# Designing a minibinder for a nucleoside 2-deoxyribosyltransferase-like protein

The target is a bacterial nucleoside 2-deoxyribosyltransferase-like protein.

Target sequence: MKAYIAIKYHINLENKELIEEISNALEVNKIKSCCIIRDKEEWGRKTFSVEELMSISFKEIEISDFIVVDLSEKGVGLGIEAGYAYAKGIPIITIAKEGKDISNTLKGISKKIYTYEESSDLVNYFKRLKETSIIHNSI

Starting binder: SMTRIEQMYLDFMEWFFDDFKEYVENYAKRNGRDPDSVTPEEKQELFEELWSEYAGAMAKMFGEFYKSLN

Folding the sequences together gives this model.
Amino acid sequence: MKAYIAIKYHINLENKELIEEISNALEVNKIKSCCIIRDKEEWGRKTFSVEELMSISFKEIEISDFIVVDLSEKGVGLGIEAGYAYAKGIPIITIAKEGKDISNTLKGISKKIYTYEESSDLVNYFKRLKETSIIHNSI
Amino acid sequence: SMTRIEQMYLDFMEWFFDDFKEYVENYAKRNGRDPDSVTPEEKQELFEELWSEYAGAMAKMFGEFYKSLN
């Protein structure tokens, strides 16, 4: 089972810890993950054009069983990834820190929306999600 | 009433303007300047640059969306 992680990138890596926590929560639940920031850009060690990154993102989304969108911070690249997943029939699981605004677009296209108080809550969330048919139907 | 596609355009424009604000701030920082010192002419050039970076991906995503509605 493979998940694509869609999350806003900050050039100063302000959210690296959050990306690592999401990655770990998926990993401990035996869900392989793809994250462009982590895997292709290598935390800023490699540089790509936006056009190149979006092309890579679309290909990775198409081969994933579902995508995880962290909407704690909004971004147009993130929205494009989510819209593409929806158009291709790839299930969208939207997560966000509690108190963050969930856009109407993501409310309309997500299979599930989960607000977390602490990122450590994600381990149990993904465990429960994996036990449902929501993400298994993509296989 | 507003369609799902129209809502997506509105949300994307909001997100784009927020990203553009960050883009201007990063530009100013790289040049050792206050963001408030960036001129309207410089902002226009930065806007066109950022828009052009996303235009192809956005067009592809919305095109796939329209295809999926048929």
């Amino acid at each position: 089972m493979k998940a694509y992680i869609a999350i806003k990138y900050h050039i100063n890596l302000e959210n690296k810890e959050l990306i690592e926590e999401i990655s770990n929560a998926l990993e401990v639940n035996k869900i392989k993950s793809c994250c462009i920031i982590r895997d292709k850009e290598e935390w800023g060690r490699k540089t790509f054009s936006v056009e190149e990154l979006m092309s890579i993102s679309f290909k990775e989304i198409e081969i994933s069983d579902f995508i995880v969108v962290d909407l704690s911070e909004k971004g147009v690249g993130l929205g494009i990834e989510a819209g593409y997943a929806y158009a291709k029939g790839i299930p969208i699981i939207t997560i966000a820190k509690e108190g963050k605004d969930i856009s109407n677009t993501l409310k309309g296209i997500s299979k599930k929306i989960y607000t977390y108080e602490e990122s450590s809550d994600l381990v149990n969330y993904f465990k429960r999600l994996k036990e449902t048919s929501i993400i298994h139907n993509s296989i | 009433s507003m369609t799902r596609i129209e809502q997506m355009y509105l949300d994307f424009m909001e997100w784009f303007f927020d990203d553009f604000k960050e883009y201007v701030e990063n530009y100013a920082k790289r040049n050792g300047r206050d963001p408030d010192s960036v001129t309207p002419e410089e902002k226009q050039e930065l806007f066109e640059e950022l828009w052009s970076e996303y235009a192809g991906a956005m067009a592809k995503m919305f095109g796939e969306f329209y295809k999926s509605l048929n």

All structures and binding outcomes here are computer predictions, not measurements.

## Polar contacts and their neighbors

Is binding preserved when the binder has D to Y at position 19 and Y to W at position 54?

Result: No, predicted binding is reduced. Binder D19 forms a salt bridge with target K8 and a hydrogen bond to the V76 backbone, while binder Y54 rests against target V50 and V76. The mutant cannot be placed reliably. Losing the charge pair may matter, but neither substitution is tested alone.

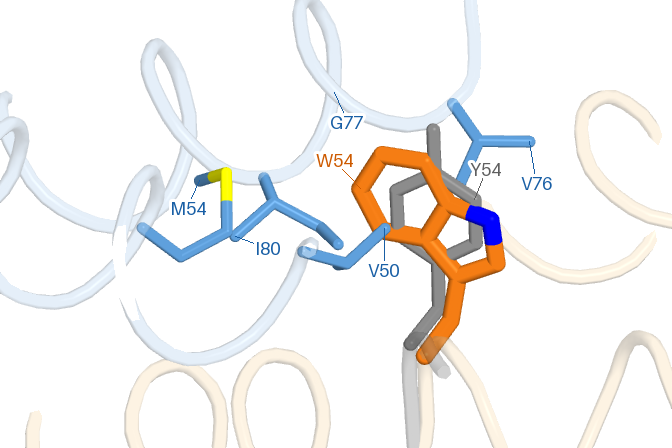
Y to W at binder position 54 near target V50 and V76, with the old side chain gray, the new one orange and target residues blue. In every panel, a dashed line is a polar contact in that particular model; a bond that most other predictions lack is treated as absent in the text.

Is my colleague right that E to L at position 22 with E to I at position 53 weakens binding?

Result: Yes, weaker binding is predicted. Binder E22 pairs with target K8, and binder E53 touches target V50. Leucine cannot form that salt bridge, a plausible cost, though the mutant's own contacts are uncertain.

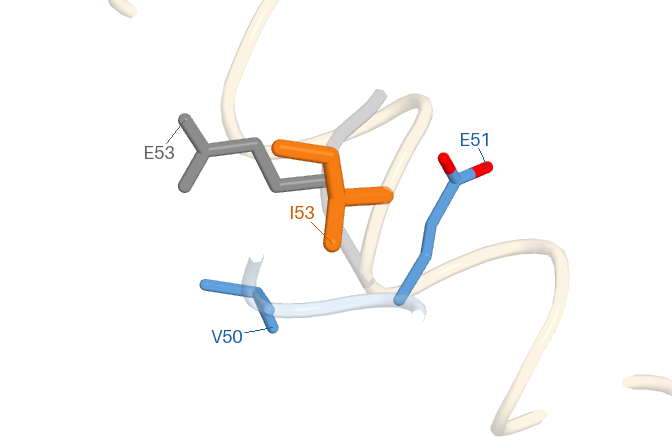
E to I at binder position 53, near target V50 and E51.

Would a mutant with F to Y at position 16 and E to M at position 64 bind less well than the start?

Result: Yes, it is expected to. Binder F16 meets target V76, while binder E64 lies against target Y84 and forms a salt bridge with K88. With no dependable structure, either the added hydroxyl or the missing charge could be responsible.

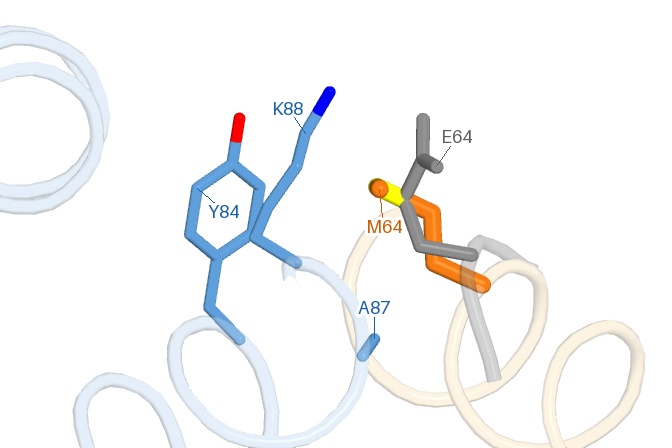
E to M at binder position 64, near target Y84, A87 and K88.

Does binding hold up with M to Q at position 8?

Result: No, modelled binding drops, and the start remains the current lead. Binder M8 sits against target T105, whereas the mutant has no clear placement. Glutamine is similar in length but polar, suggesting that this spot prefers a hydrophobic side chain.

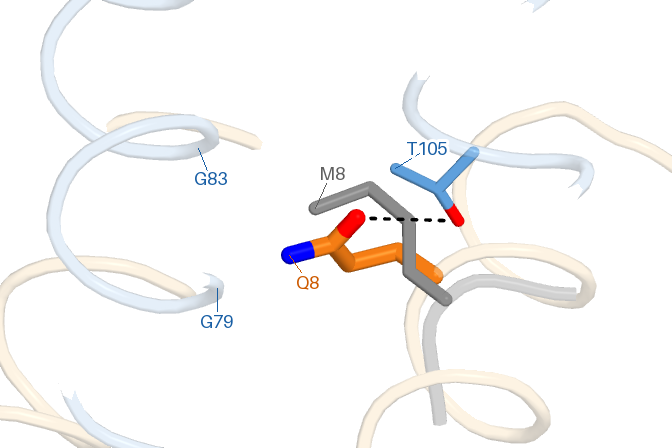
M to Q at binder position 8, near target G79, G83 and T105.

## Along the binder's second helix

Is it true, as my colleague thinks, that E to Q at position 53 with F to L at position 65 binds more poorly?

Result: No, it is predicted to bind far more strongly and becomes the current lead. Binder Q53 still touches target V50, and binder L65 still meets target Y86 and A87. Elsewhere, binder F12 loses target I80. These contacts do not explain the gain, and neither substitution can be credited alone.

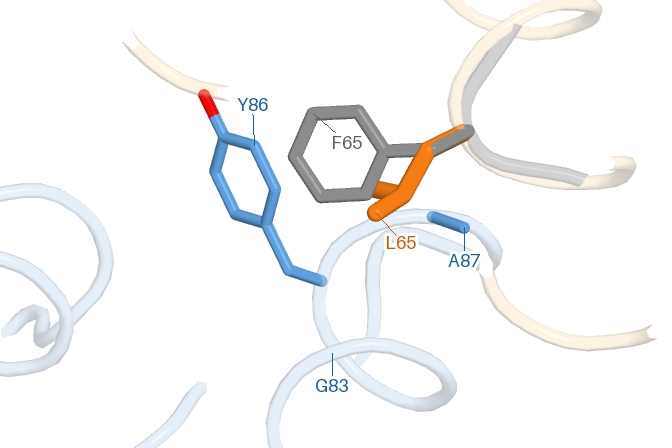
F to L at binder position 65, near target G83, Y86 and A87.

Would adding A to P at position 57 and K to Y at position 60 make the current lead bind less well?

Result: No, computed binding improves, and both substitutions are kept. Binder P57 retains target M54 but gives up alanine's contacts with F58 and I80. Binder Y60, like the lysine, meets target F58 and Y84. A ring may suit those aromatic neighbors better, though its effect cannot be separated from proline's.

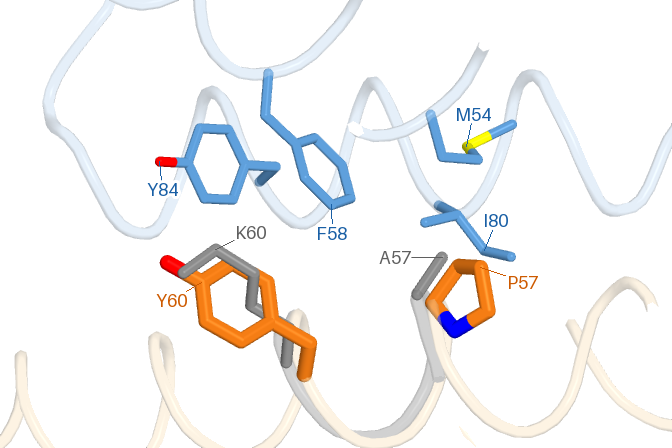
A to P at binder position 57 and K to Y at position 60, near target M54, F58, I80 and Y84.

## The first helix and its partners across the interface

Is binding preserved with F to L at position 12?

Result: Preserved and improved, by prediction, so this mutant becomes the current lead. Binder F12 touches target G79 and T105, while leucine keeps only G79. Binder Q7 gains a backbone hydrogen bond with target T105, and binder M8 reaches target G83. The smaller hydrophobic side chain may let the helix settle closer.

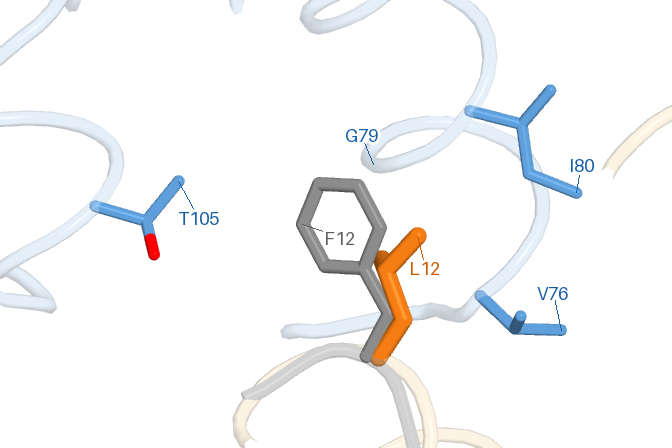
F to L at binder position 12, near target G79 and T105.

My colleague expects poorer binding from R to D at position 4 with P to H at position 57. Do you agree?

Result: Yes, predicted binding is poorer. Binder R4 hydrogen-bonds to target Y86 and lies against G108 and I109, whereas the short aspartate only grazes Y86. Binder H57 keeps target E51, M54 and F58, which proline touches in the current lead, and adds hydrogen bonds to target S55. Losing arginine's reach may outweigh those additions.

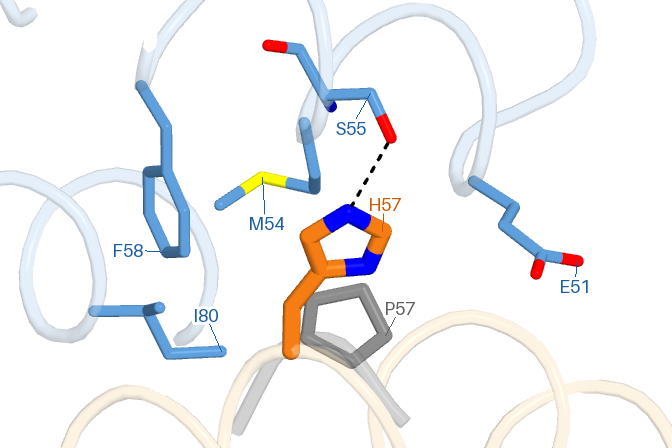
P to H at binder position 57, near target E51, M54, S55 and F58.

Would D to F at position 19 with Q to Y at position 53 bind less well than the current lead?

Result: Yes, far less well in the prediction. Binder F19 loses aspartate's bonds to target K8 and the V76 backbone and finds no stable partner. Binder Y53 keeps the contact with target V50, so position 19 is the likelier cause.

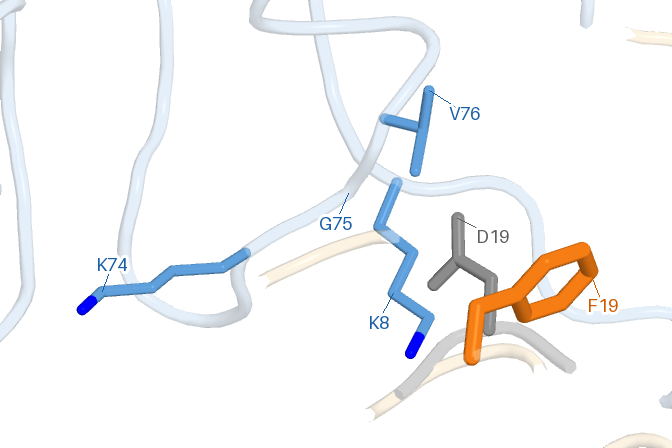
D to F at binder position 19, near target K8 and V76.

Is binding maintained with F to V at position 16?

Result: No, computed binding is reduced. Valine still touches target V76, but binder W15 loses target G75, while other contacts appear along the helix. The larger ring may fill this space better and support the neighboring tryptophan.

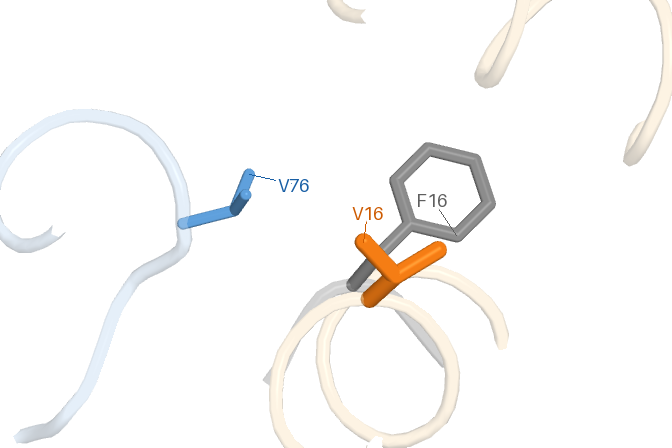
F to V at binder position 16, near target V76.

Is my colleague right to suspect that L to N at position 12 weakens binding?

Result: Yes, predicted binding is far weaker. Asparagine keeps the contact with target G79 and even adds a hydrogen bond to the I80 backbone. Burying a polar amide probably costs more in lost contact with water than that bond repays.

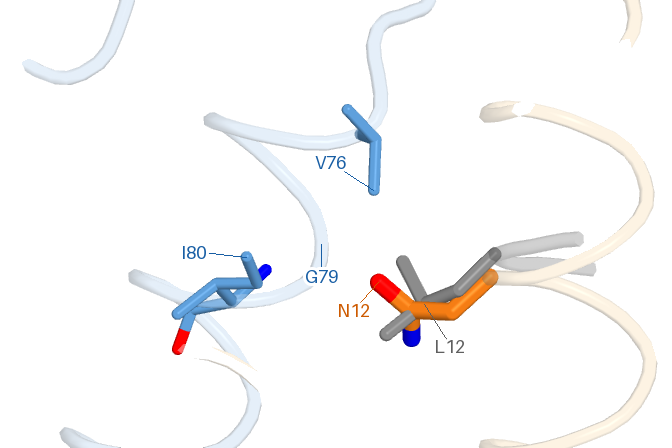
L to N at binder position 12, near target V76, G79 and I80.

Would L to I at position 12 with D to W at position 19 bind less well?

Result: Yes, modelled binding falls. Isoleucine still meets target G79, but binder W19 only brushes target V76, losing aspartate's polar bonds. Binder E22 also loses its salt bridge with target K8. That disruption is a likely cause, leaving isoleucine's own effect unknown.

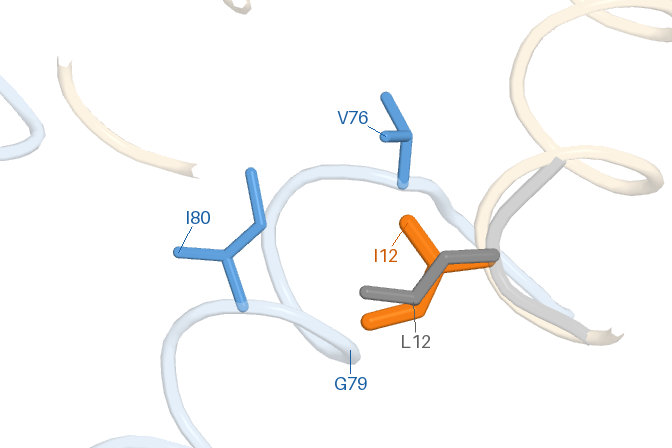
L to I at binder position 12, near target V76, G79 and I80.

## Around target V76 and I80

Is binding preserved with D to I at position 19 and M to Y at position 61?

Result: No, predicted binding is greatly reduced, and the mutant has no reliable placement. Isoleucine cannot pair with target K8 as aspartate does. Binder M61 fits against target I80, G83 and Y84, where a rigid ring might crowd the surface.

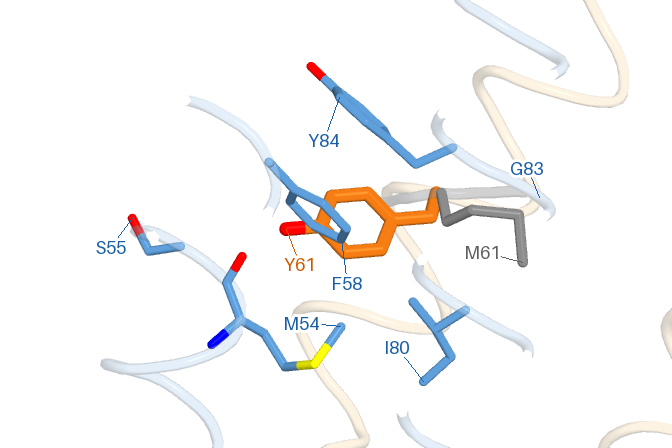
M to Y at binder position 61, overlaid on the earlier design's pose, near target I80, G83 and Y84.

My colleague thinks W to E at position 15 with S to F at position 68 binds more poorly. Is that so?

Result: Yes, far more poorly by prediction. Binder W15 spans target K74, G75, G79, S103 and L106, while glutamate reaches only K74, G75 and V76. Binder F68 adds target Y86 to serine's contact with A87, apparently too little to replace the broad tryptophan ring.

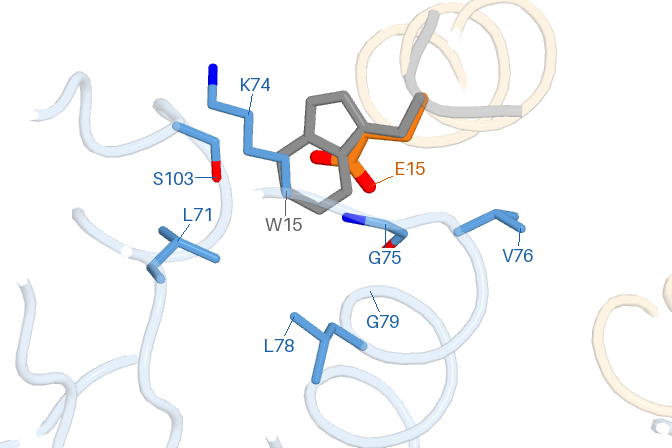
W to E at binder position 15, near target K74, G75, G79 and S103.

Would Q to K at position 7 with Y to V at position 54 bind less well than the current lead?

Result: Yes, weaker binding is expected. Binder K7 loses the backbone hydrogen bond with target T105. Binder V54 only skims target V76 and I80, where tyrosine rests on V50 and V76. Either loss could contribute.

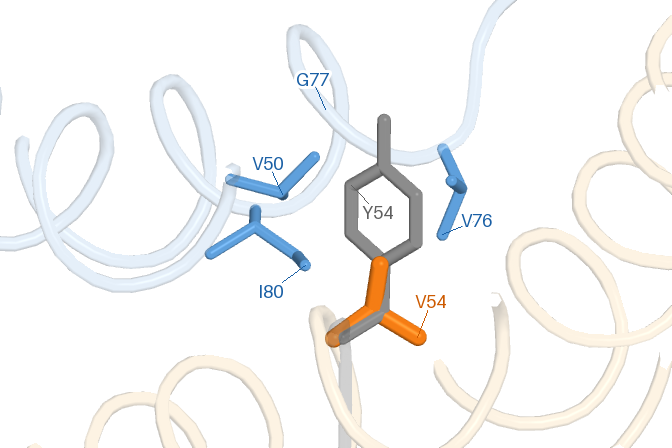
Y to V at binder position 54, near target V50, V76 and I80.

Does binding hold up with L to K at position 12 and Y to F at position 54?

Result: No, predicted binding falls sharply, with no trustworthy structure to explain it. Lysine would put a charge against target G79, where even neutral asparagine fares badly. Removing the hydroxyl from binder Y54, beside target V50 and V76, may also matter.

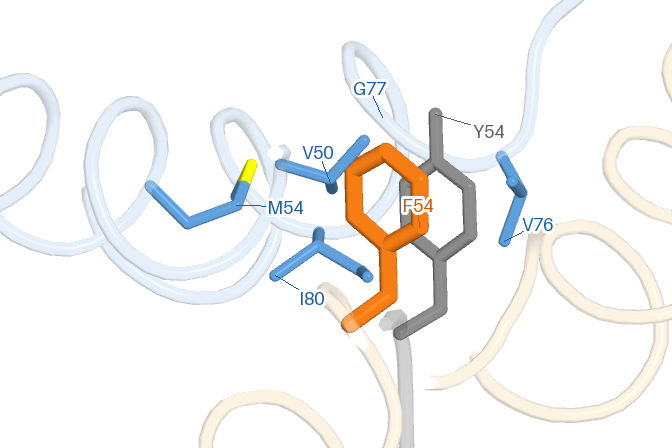
Y to F at binder position 54, overlaid on the earlier design's pose, near target V50 and V76.

## The whole interface

The best design carries L12, Q53, P57, Y60 and L65. It is predicted to bind far better than the start, with a confidently modelled interface.

Final binder: SMTRIEQMYLDLMEWFFDDFKEYVENYAKRNGRDPDSVTPEEKQELFEELWSQYAGPMAYMFGELYKSLN

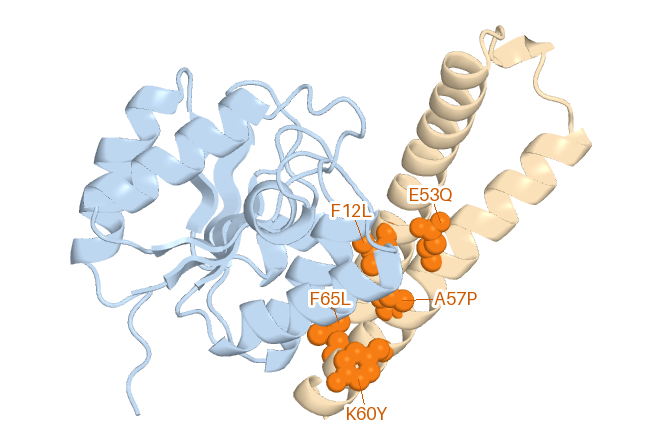
The final complex, with the target pale blue, the binder pale orange and side chains that differ from the start as orange spheres.

On the binder's first helix, the predictions favor a hydrophobic face: methionine at 8, leucine at 12 against target G79, and large rings at 15 and 16 over target K74 to V76. Paired substitutions also suggest keeping acids at 19 and 22 for target K8, and arginine at 4 for target Y86.

On the second helix, they favor Q53 with L65 and P57 with Y60, each supported only as a pair. Binder Y54 and M61 cover the target's nonpolar surface, and binder E64 pairs with target K88. The predictions argue against putting polar or charged residues at 8, 12 or 15, shrinking the ring at 16, or replacing the acid at 19 with a hydrophobic side chain.